# Side-chain swaps in a nanobody against 2-oxoglutarate carboxylase

Target, from the large subunit of a Eubacteriales 2-oxoglutarate carboxylase: MTDKTQVGSSIPGAVSKLLVKAGDTVKENQALAVIEAMKMETSIVSRMDGVVDEVLVKEGYTVAAGEMIMTLKQ

Starting nanobody: QVQLQESGGGLVQAGGSLRLSCAASGNSDALNHVGWYRQAPGKEREFVAAIYSRGTTNYADSVKGRFTISRDNAKNTVYLQMNSLKPEDTAVYYCASAFRRYWGQGTQVTVSS

Predicted starting complex, target first:
Amino acid sequence: MTDKTQVGSSIPGAVSKLLVKAGDTVKENQALAVIEAMKMETSIVSRMDGVVDEVLVKEGYTVAAGEMIMTLKQ
Amino acid sequence: QVQLQESGGGLVQAGGSLRLSCAASGNSDALNHVGWYRQAPGKEREFVAAIYSRGTTNYADSVKGRFTISRDNAKNTVYLQMNSLKPEDTAVYYCASAFRRYWGQGTQVTVSS
């Protein structure tokens, strides 16, 4: 995923935590969500400064690798 | 209690087009997330495209610019328009709804060179 405004999961798994909500200001490298797979947790971080535009998932939902979980805007 | 039925698969030459349909029946929540996934022989099932309740779409990098997902809420149907098909697109295509809670049985897409 080359567009930094599109935040996706690098691994398949369940959304364990959502750490931000629409309208929140975020910074590059800030953790946005936690994905749980095989008893391990992986943080998904922002690749840019921005504002959370839309959160597409809820805690407990499952996602595939490469599937978008939220969008950012500048 | 959601049932999904894929249709529209078939054999097509490289460069051709197909439109897949995923018709849902049952609970109206089925359309809050609909995704297309595919599995080629000997490979793991992979994400292709998704459409969300507010109309936002997401595509795997391998299909961006060639595939388009859309939804007709009146017909409870999600479509995957596949253009510029390549042999590597050959797979069984599955639709899934409600964040992969409900799955269709799959439709075969075969792209010959």

The modelled site spanned strand and loop residues from target E54 to M68. Binder H33 in CDR1 and framework Y37 hydrogen-bonded to target E67, while framework F47 lay against target G66 and E67. CDR2 met target E54, L56 and M68, and CDR3 covered target L56, V57, Y61, V63 and A64.

All structures and binding changes were computed, and none was checked by experiment. Numbering is sequential along each chain, and residues belong to the binder unless assigned to the target.

## 1. A98V and R100Q

A98 had no stable contact, whereas R100 hydrogen-bonded to the backbone of target V63 and rested on target V63 and A64. In this model, the swaps appeared to leave the binder worse at binding. No reliable pose emerged to show which was responsible, and the starting design remained the parent sequence.

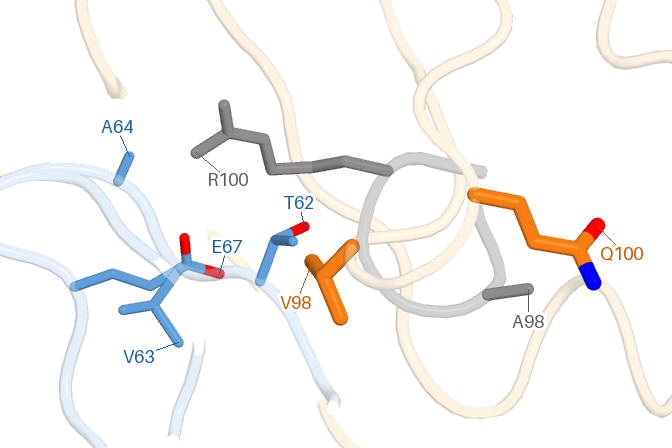
R100Q and A98V are overlaid on the parent pose near target T62, V63, A64 and E67, with old side chains gray, new ones orange and target residues blue. Throughout, dashed lines are the polar contacts of just the one model drawn; the discussion ignores those that don't recur across predictions.

## 2. T56P and R100L

T56 grazed target E54 and M68, and R100 bonded to the target V63 backbone. In simulations of the complex, this mutant was predicted to bind far less favorably than the parent sequence. Its placement was uncertain, but leucine cannot supply arginine's side-chain hydrogen bond, and proline may have distorted CDR2.

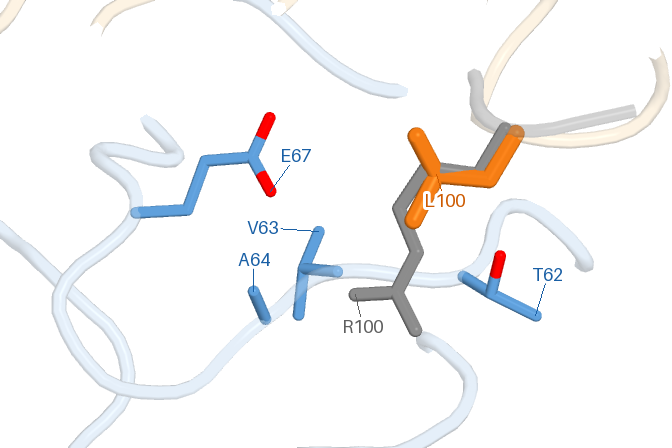
R100L is overlaid on the parent pose beside target T62, V63, A64 and E67.

## 3. H33P and R100Q

H33 hydrogen-bonded to target E67, and R100 to the target V63 backbone. With both swaps present, the binder's hold was predicted to tighten, and this mutant became the parent sequence.

P33 made no lasting contact, Q100 only brushed target T62, V63, A64 and E67, and F99 gained packing against target E67. Since R100Q had also appeared in the first mutant, its effect may have depended on context, with proline perhaps helping the loops settle.

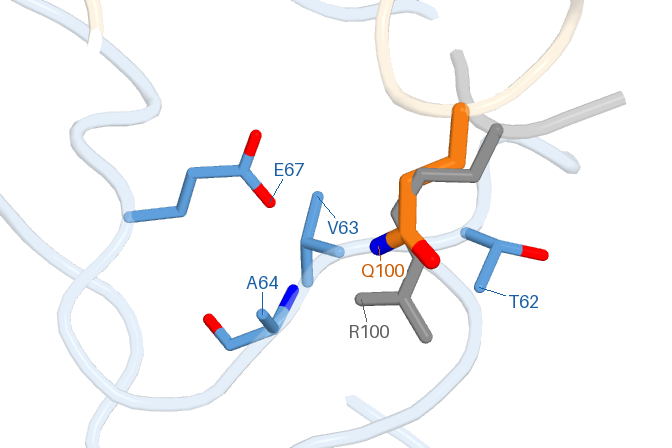
R100Q is shown with target T62, V63, A64 and E67.

## 4. Y52F and R54D

Y52 lay against target L56 and M68, hydrogen-bonding to the latter's backbone, while R54 formed salt bridges with target D53 and E54. All told, the mutant was predicted to bind much more weakly. No dependable pose was found. Aspartate was plausibly repelled by the acidic pair, and phenylalanine lacked tyrosine's bonding hydroxyl.

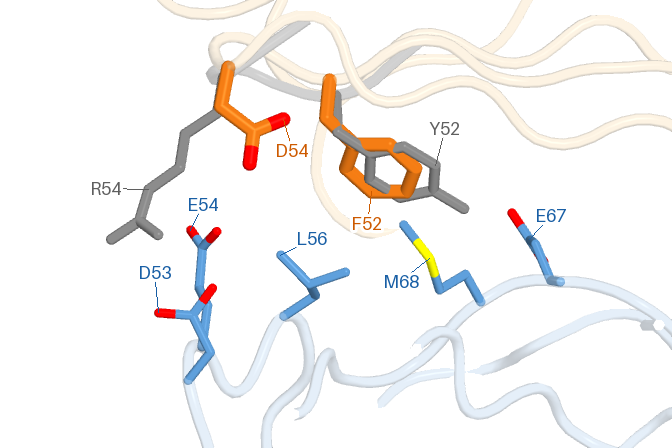
Y52F and R54D are overlaid on the parent pose near target D53, E54, L56 and M68.

## 5. Y52I and F99R

Y52 contacted target L56 and M68, and F99 nestled among target L56, V57, Y61 and E67. Under these swaps, computed affinity fell sharply. The new contacts were unresolved, although placing charged arginine on a largely nonpolar patch was probably costly.

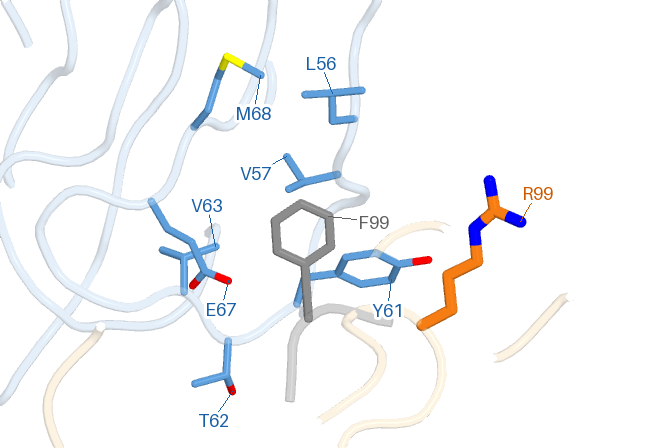
F99R is overlaid on the parent pose among target L56, V57, Y61 and E67.

## 6. N58Q and R101I

N58 hydrogen-bonded to the target G66 backbone and leaned on target M68, while R101 rested against target Y61. The modelled complex was far less tight than that of the parent sequence. Its geometry was uncertain, but glutamine's extra methylene may have misplaced the amide.

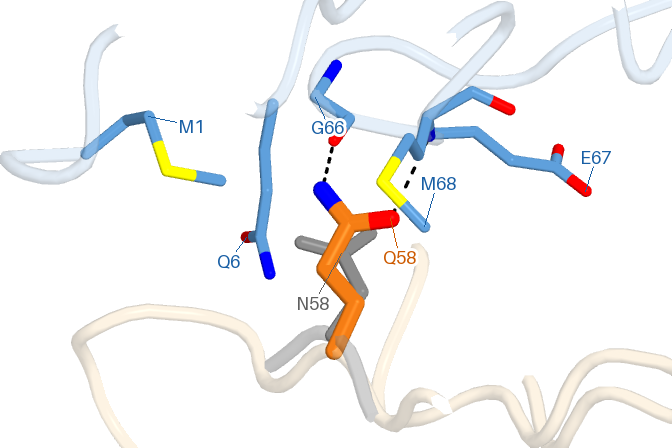
N58Q is shown with target Q6, G66, E67 and M68.

## 7. N58M and R101W

The same two residues, facing target G66, M68 and Y61, were replaced again. In this model, the swaps appeared to make the binder much worse at binding. No trustworthy pose resulted. Methionine could not donate asparagine's hydrogen bond, and tryptophan may have been too bulky.

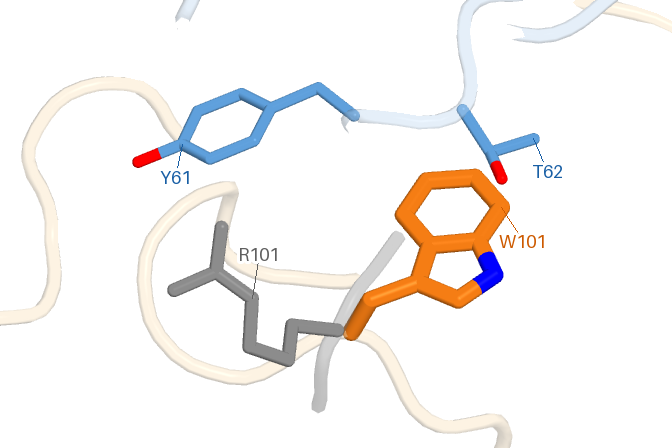
R101W is overlaid on the parent pose beside target Y61 and T62.

## 8. Y52L and N58Q

Y52 and N58 bonded to the backbone of target M68 and G66, respectively. In simulations, the mutant was computed to bind far less favorably than the parent sequence. It could not be placed reliably, possibly because both backbone attachments were disturbed at once.

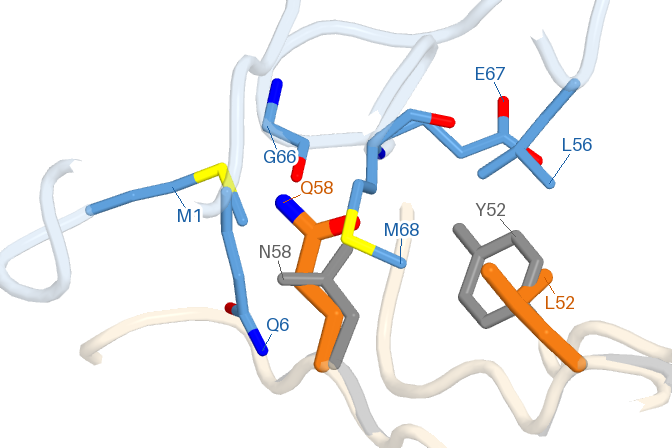
Y52L and N58Q are overlaid on the parent pose near target L56, G66 and M68.

## 9. S28T and Y52V

S28 had no regular partner, while Y52 packed against target L56 and M68 and bonded to the latter's backbone. With these swaps, the binder's hold was expected to tighten, and both entered the parent sequence.

T28 still lacked a stable contact, and V52 retained only target L56. However, N58 gained a hydrogen bond to the target M68 backbone, and F99 gained packing on that residue. The smaller valine may have let its neighbors approach, though its effect was not isolated.

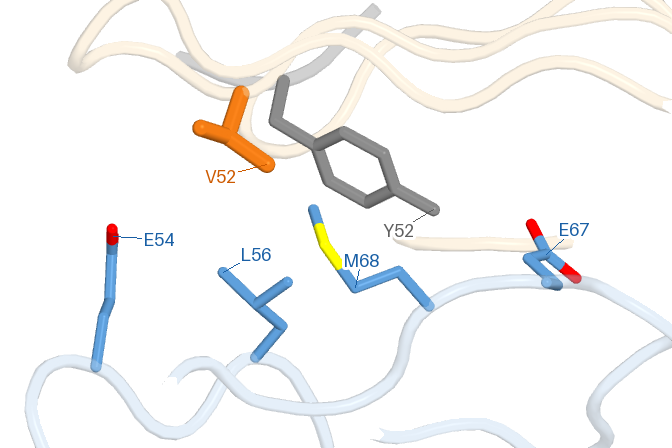
Y52V is shown with target E54, L56, E67 and M68.

## 10. R54N and F99N

R54 paired with target D53 and E54, and F99 now touched target L56, V57, Y61, V63, E67, M68 and I69. Overall, the mutant was predicted to bind far more weakly. No clear pose remained, plausibly because asparagine supplied neither the positive charge nor the broad nonpolar face.

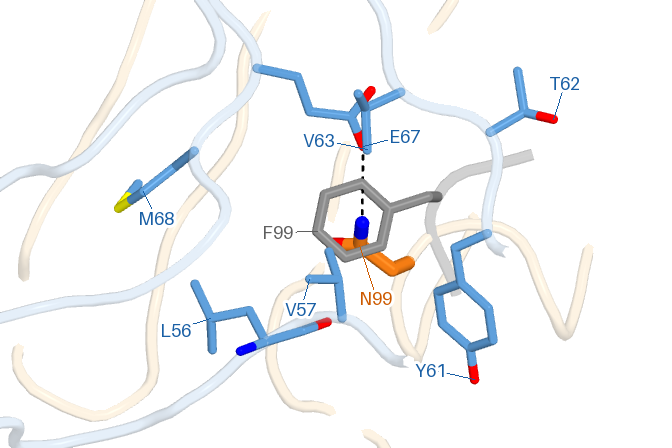
F99N is shown among target L56, V57, Y61, V63, E67 and M68.

## 11. T56N and N58S

Both original residues rested on target M68, and N58 bonded to the backbone of target G66 and M68. Under these swaps, predicted affinity dropped steeply. N56 packed against target M68 and T71, but S58 merely skimmed target G66 and M68. Serine was probably too short to maintain the backbone bonds.

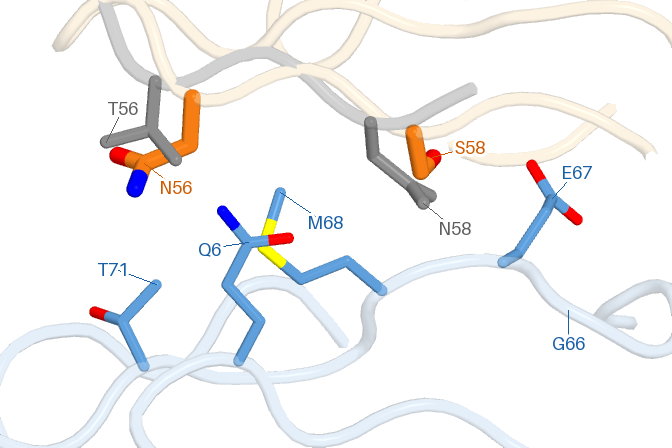
N58S and T56N are shown with target G66, M68 and T71.

## 12. P33L and R54S

P33 had no persistent contact, whereas R54 formed salt bridges to target D53 and E54. The computed complex was much looser than that of the parent sequence. Its contacts could not be assigned, but serine removed a complementary charge, and leucine may have altered the shape of CDR1.

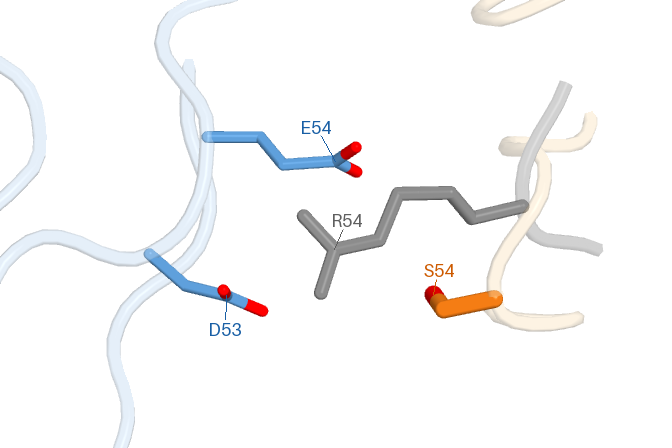
R54S is shown with target D53 and E54.

## 13. N58H and F99Y

N58 held the backbone of target G66 and M68, and F99 occupied the patch around target L56, V57 and Y61. In this model, the swaps appeared to impair binding greatly. No reliable pose was obtained. Histidine may have missed the amide's bonding geometry, and tyrosine's hydroxyl may have been difficult to bury.

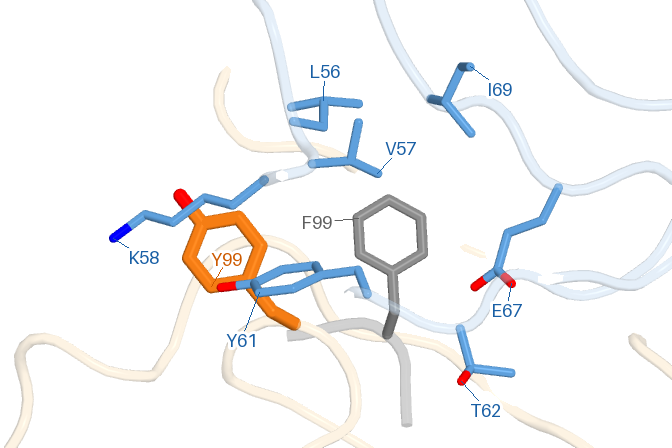
F99Y is overlaid on the parent pose among target L56, V57, Y61, E67 and I69.

## 14. A30G and A98V

A30 made no stable contact, and A98 only grazed target Y61. In simulations, this mutant was predicted to bind more favorably than the parent sequence and replaced it.

G30 gained no partner, V98 packed against target Y61, and F99 lost its contact with target M68. Valine plausibly filled space beside the aromatic ring, although glycine may also have contributed. A98V had accompanied a predicted loss in the first mutant, so any benefit may have depended on the surrounding sequence.

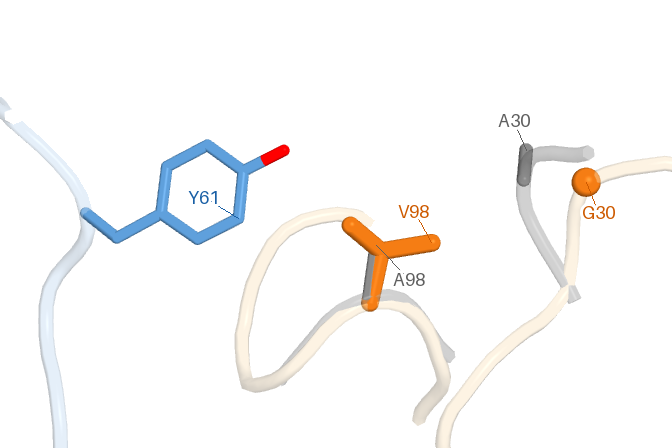
A98V and A30G are shown with target Y61.

## 15. V52I and R101G

V52 sat against target L56, while R101 no longer had a consistent contact. With both swaps present, the binder's hold was predicted to loosen considerably. I52 still met target L56 and T56 gained packing on target Q6, but V98 lost target Y61. Glycine may have made CDR3 too flexible, or isoleucine may have shifted the binder, though the contacts did not fully explain so large a loss.

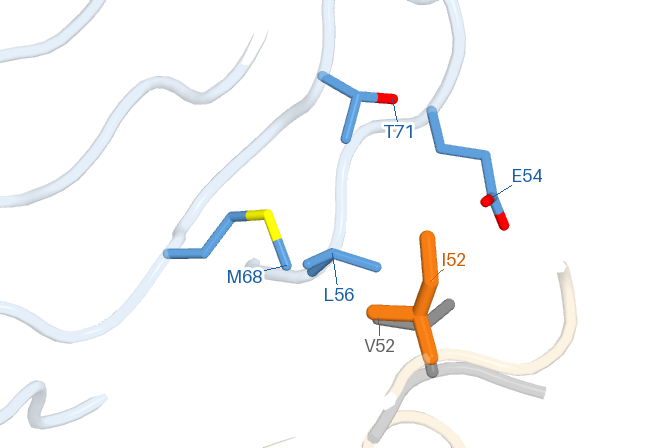
V52I is shown with target E54, L56, M68 and T71.

## 16. N32Q and N58I

N32 hydrogen-bonded to target E54, and N58 to the backbone of target G66 and M68. All told, the mutant was computed to bind much more weakly. Its pose was unsettled, but isoleucine's side chain could make neither backbone bond, and glutamine may have overreached target E54.

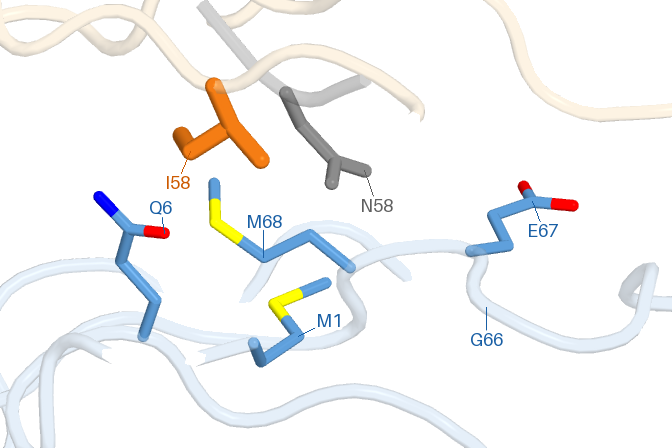
N58I is shown with target Q6, G66, E67 and M68.

## 17. N32Q and V52M

N32 bonded to target E54, and V52 touched target L56. Under these swaps, modelled affinity went down sharply. No dependable contacts emerged. Both side chains grew longer, and either may have crowded this edge of the site.

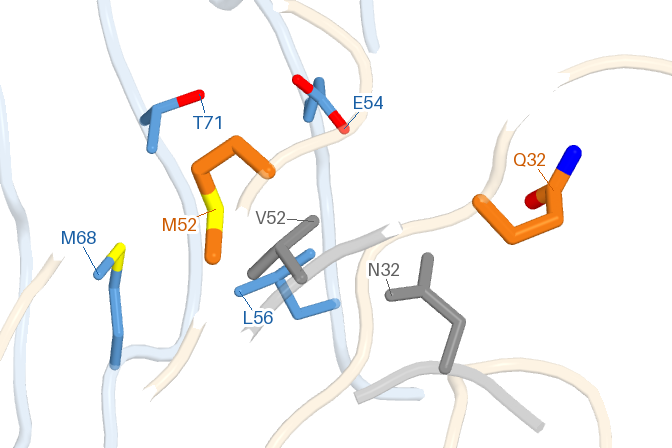
V52M and N32Q are shown with target E54, L56, M68 and T71.

## 18. T56R and N58D

T56 rested on target M68, and N58 bonded to the backbone of target G66 and M68. The predicted complex was far less tight than that of the parent sequence. Its arrangement was uncertain, but aspartate lacks asparagine's hydrogen-bond donor, and arginine may have fitted poorly beside target M68.

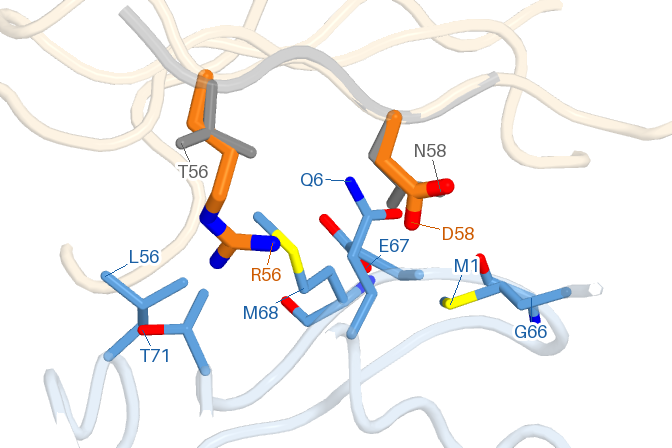
N58D and T56R are overlaid on the parent pose near target Q6, G66, M68 and T71.

## The final design and the target's preferences

The best design was mutant 14, carrying S28T, A30G, H33P, Y52V, A98V and R100Q. It was predicted to bind far better than the starting nanobody, with moderate confidence in the modelled interface.

Final sequence: QVQLQESGGGLVQAGGSLRLSCAASGNTDGLNPVGWYRQAPGKEREFVAAIVSRGTTNYADSVKGRFTISRDNAKNTVYLQMNSLKPEDTAVYYCASVFQRYWGQGTQVTVSS

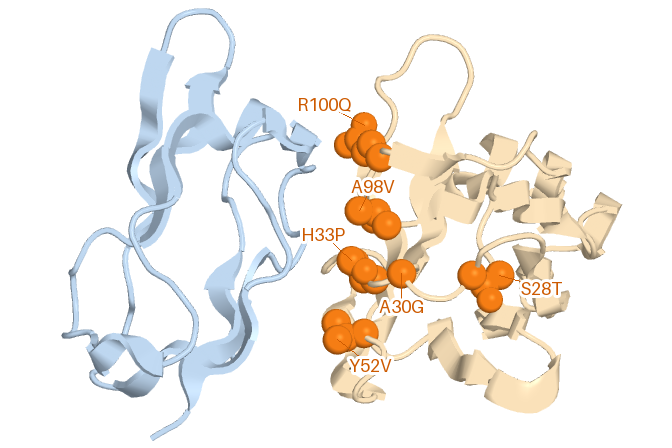
The whole final complex is shown with the target pale blue, the binder pale orange and side chains that differ from the start as orange spheres.

The predictions favored phenylalanine at binder position 99, on the largely nonpolar patch around target L56, V57, Y61, V63 and I69. They also favored asparagine at 58, bonding to the backbone of target G66 and M68, and positively charged arginine at 54, opposite target D53 and E54. Compact valines at 52 and 98 suited target L56 and Y61, respectively.

Around this core, N32 bonded to target E54, T56 rested on target M68, and the T57 backbone bonded to target Q6. Framework Y37 and F47, which were never varied, covered the target loop at G66 and E67.

Because swaps came in pairs, preferences at single positions remained inferences. Within that limit, the predictions argued against removing the charge at 54, changing the length or chemistry of the amide at 58, adding polarity at 99, or enlarging V52 to a longer aliphatic side chain. Mutants altering N32, T56 or R101 also fared poorly. The models favored keeping the salt bridges, the N58 backbone bonds and the phenyl ring intact while adjusting the residues around them.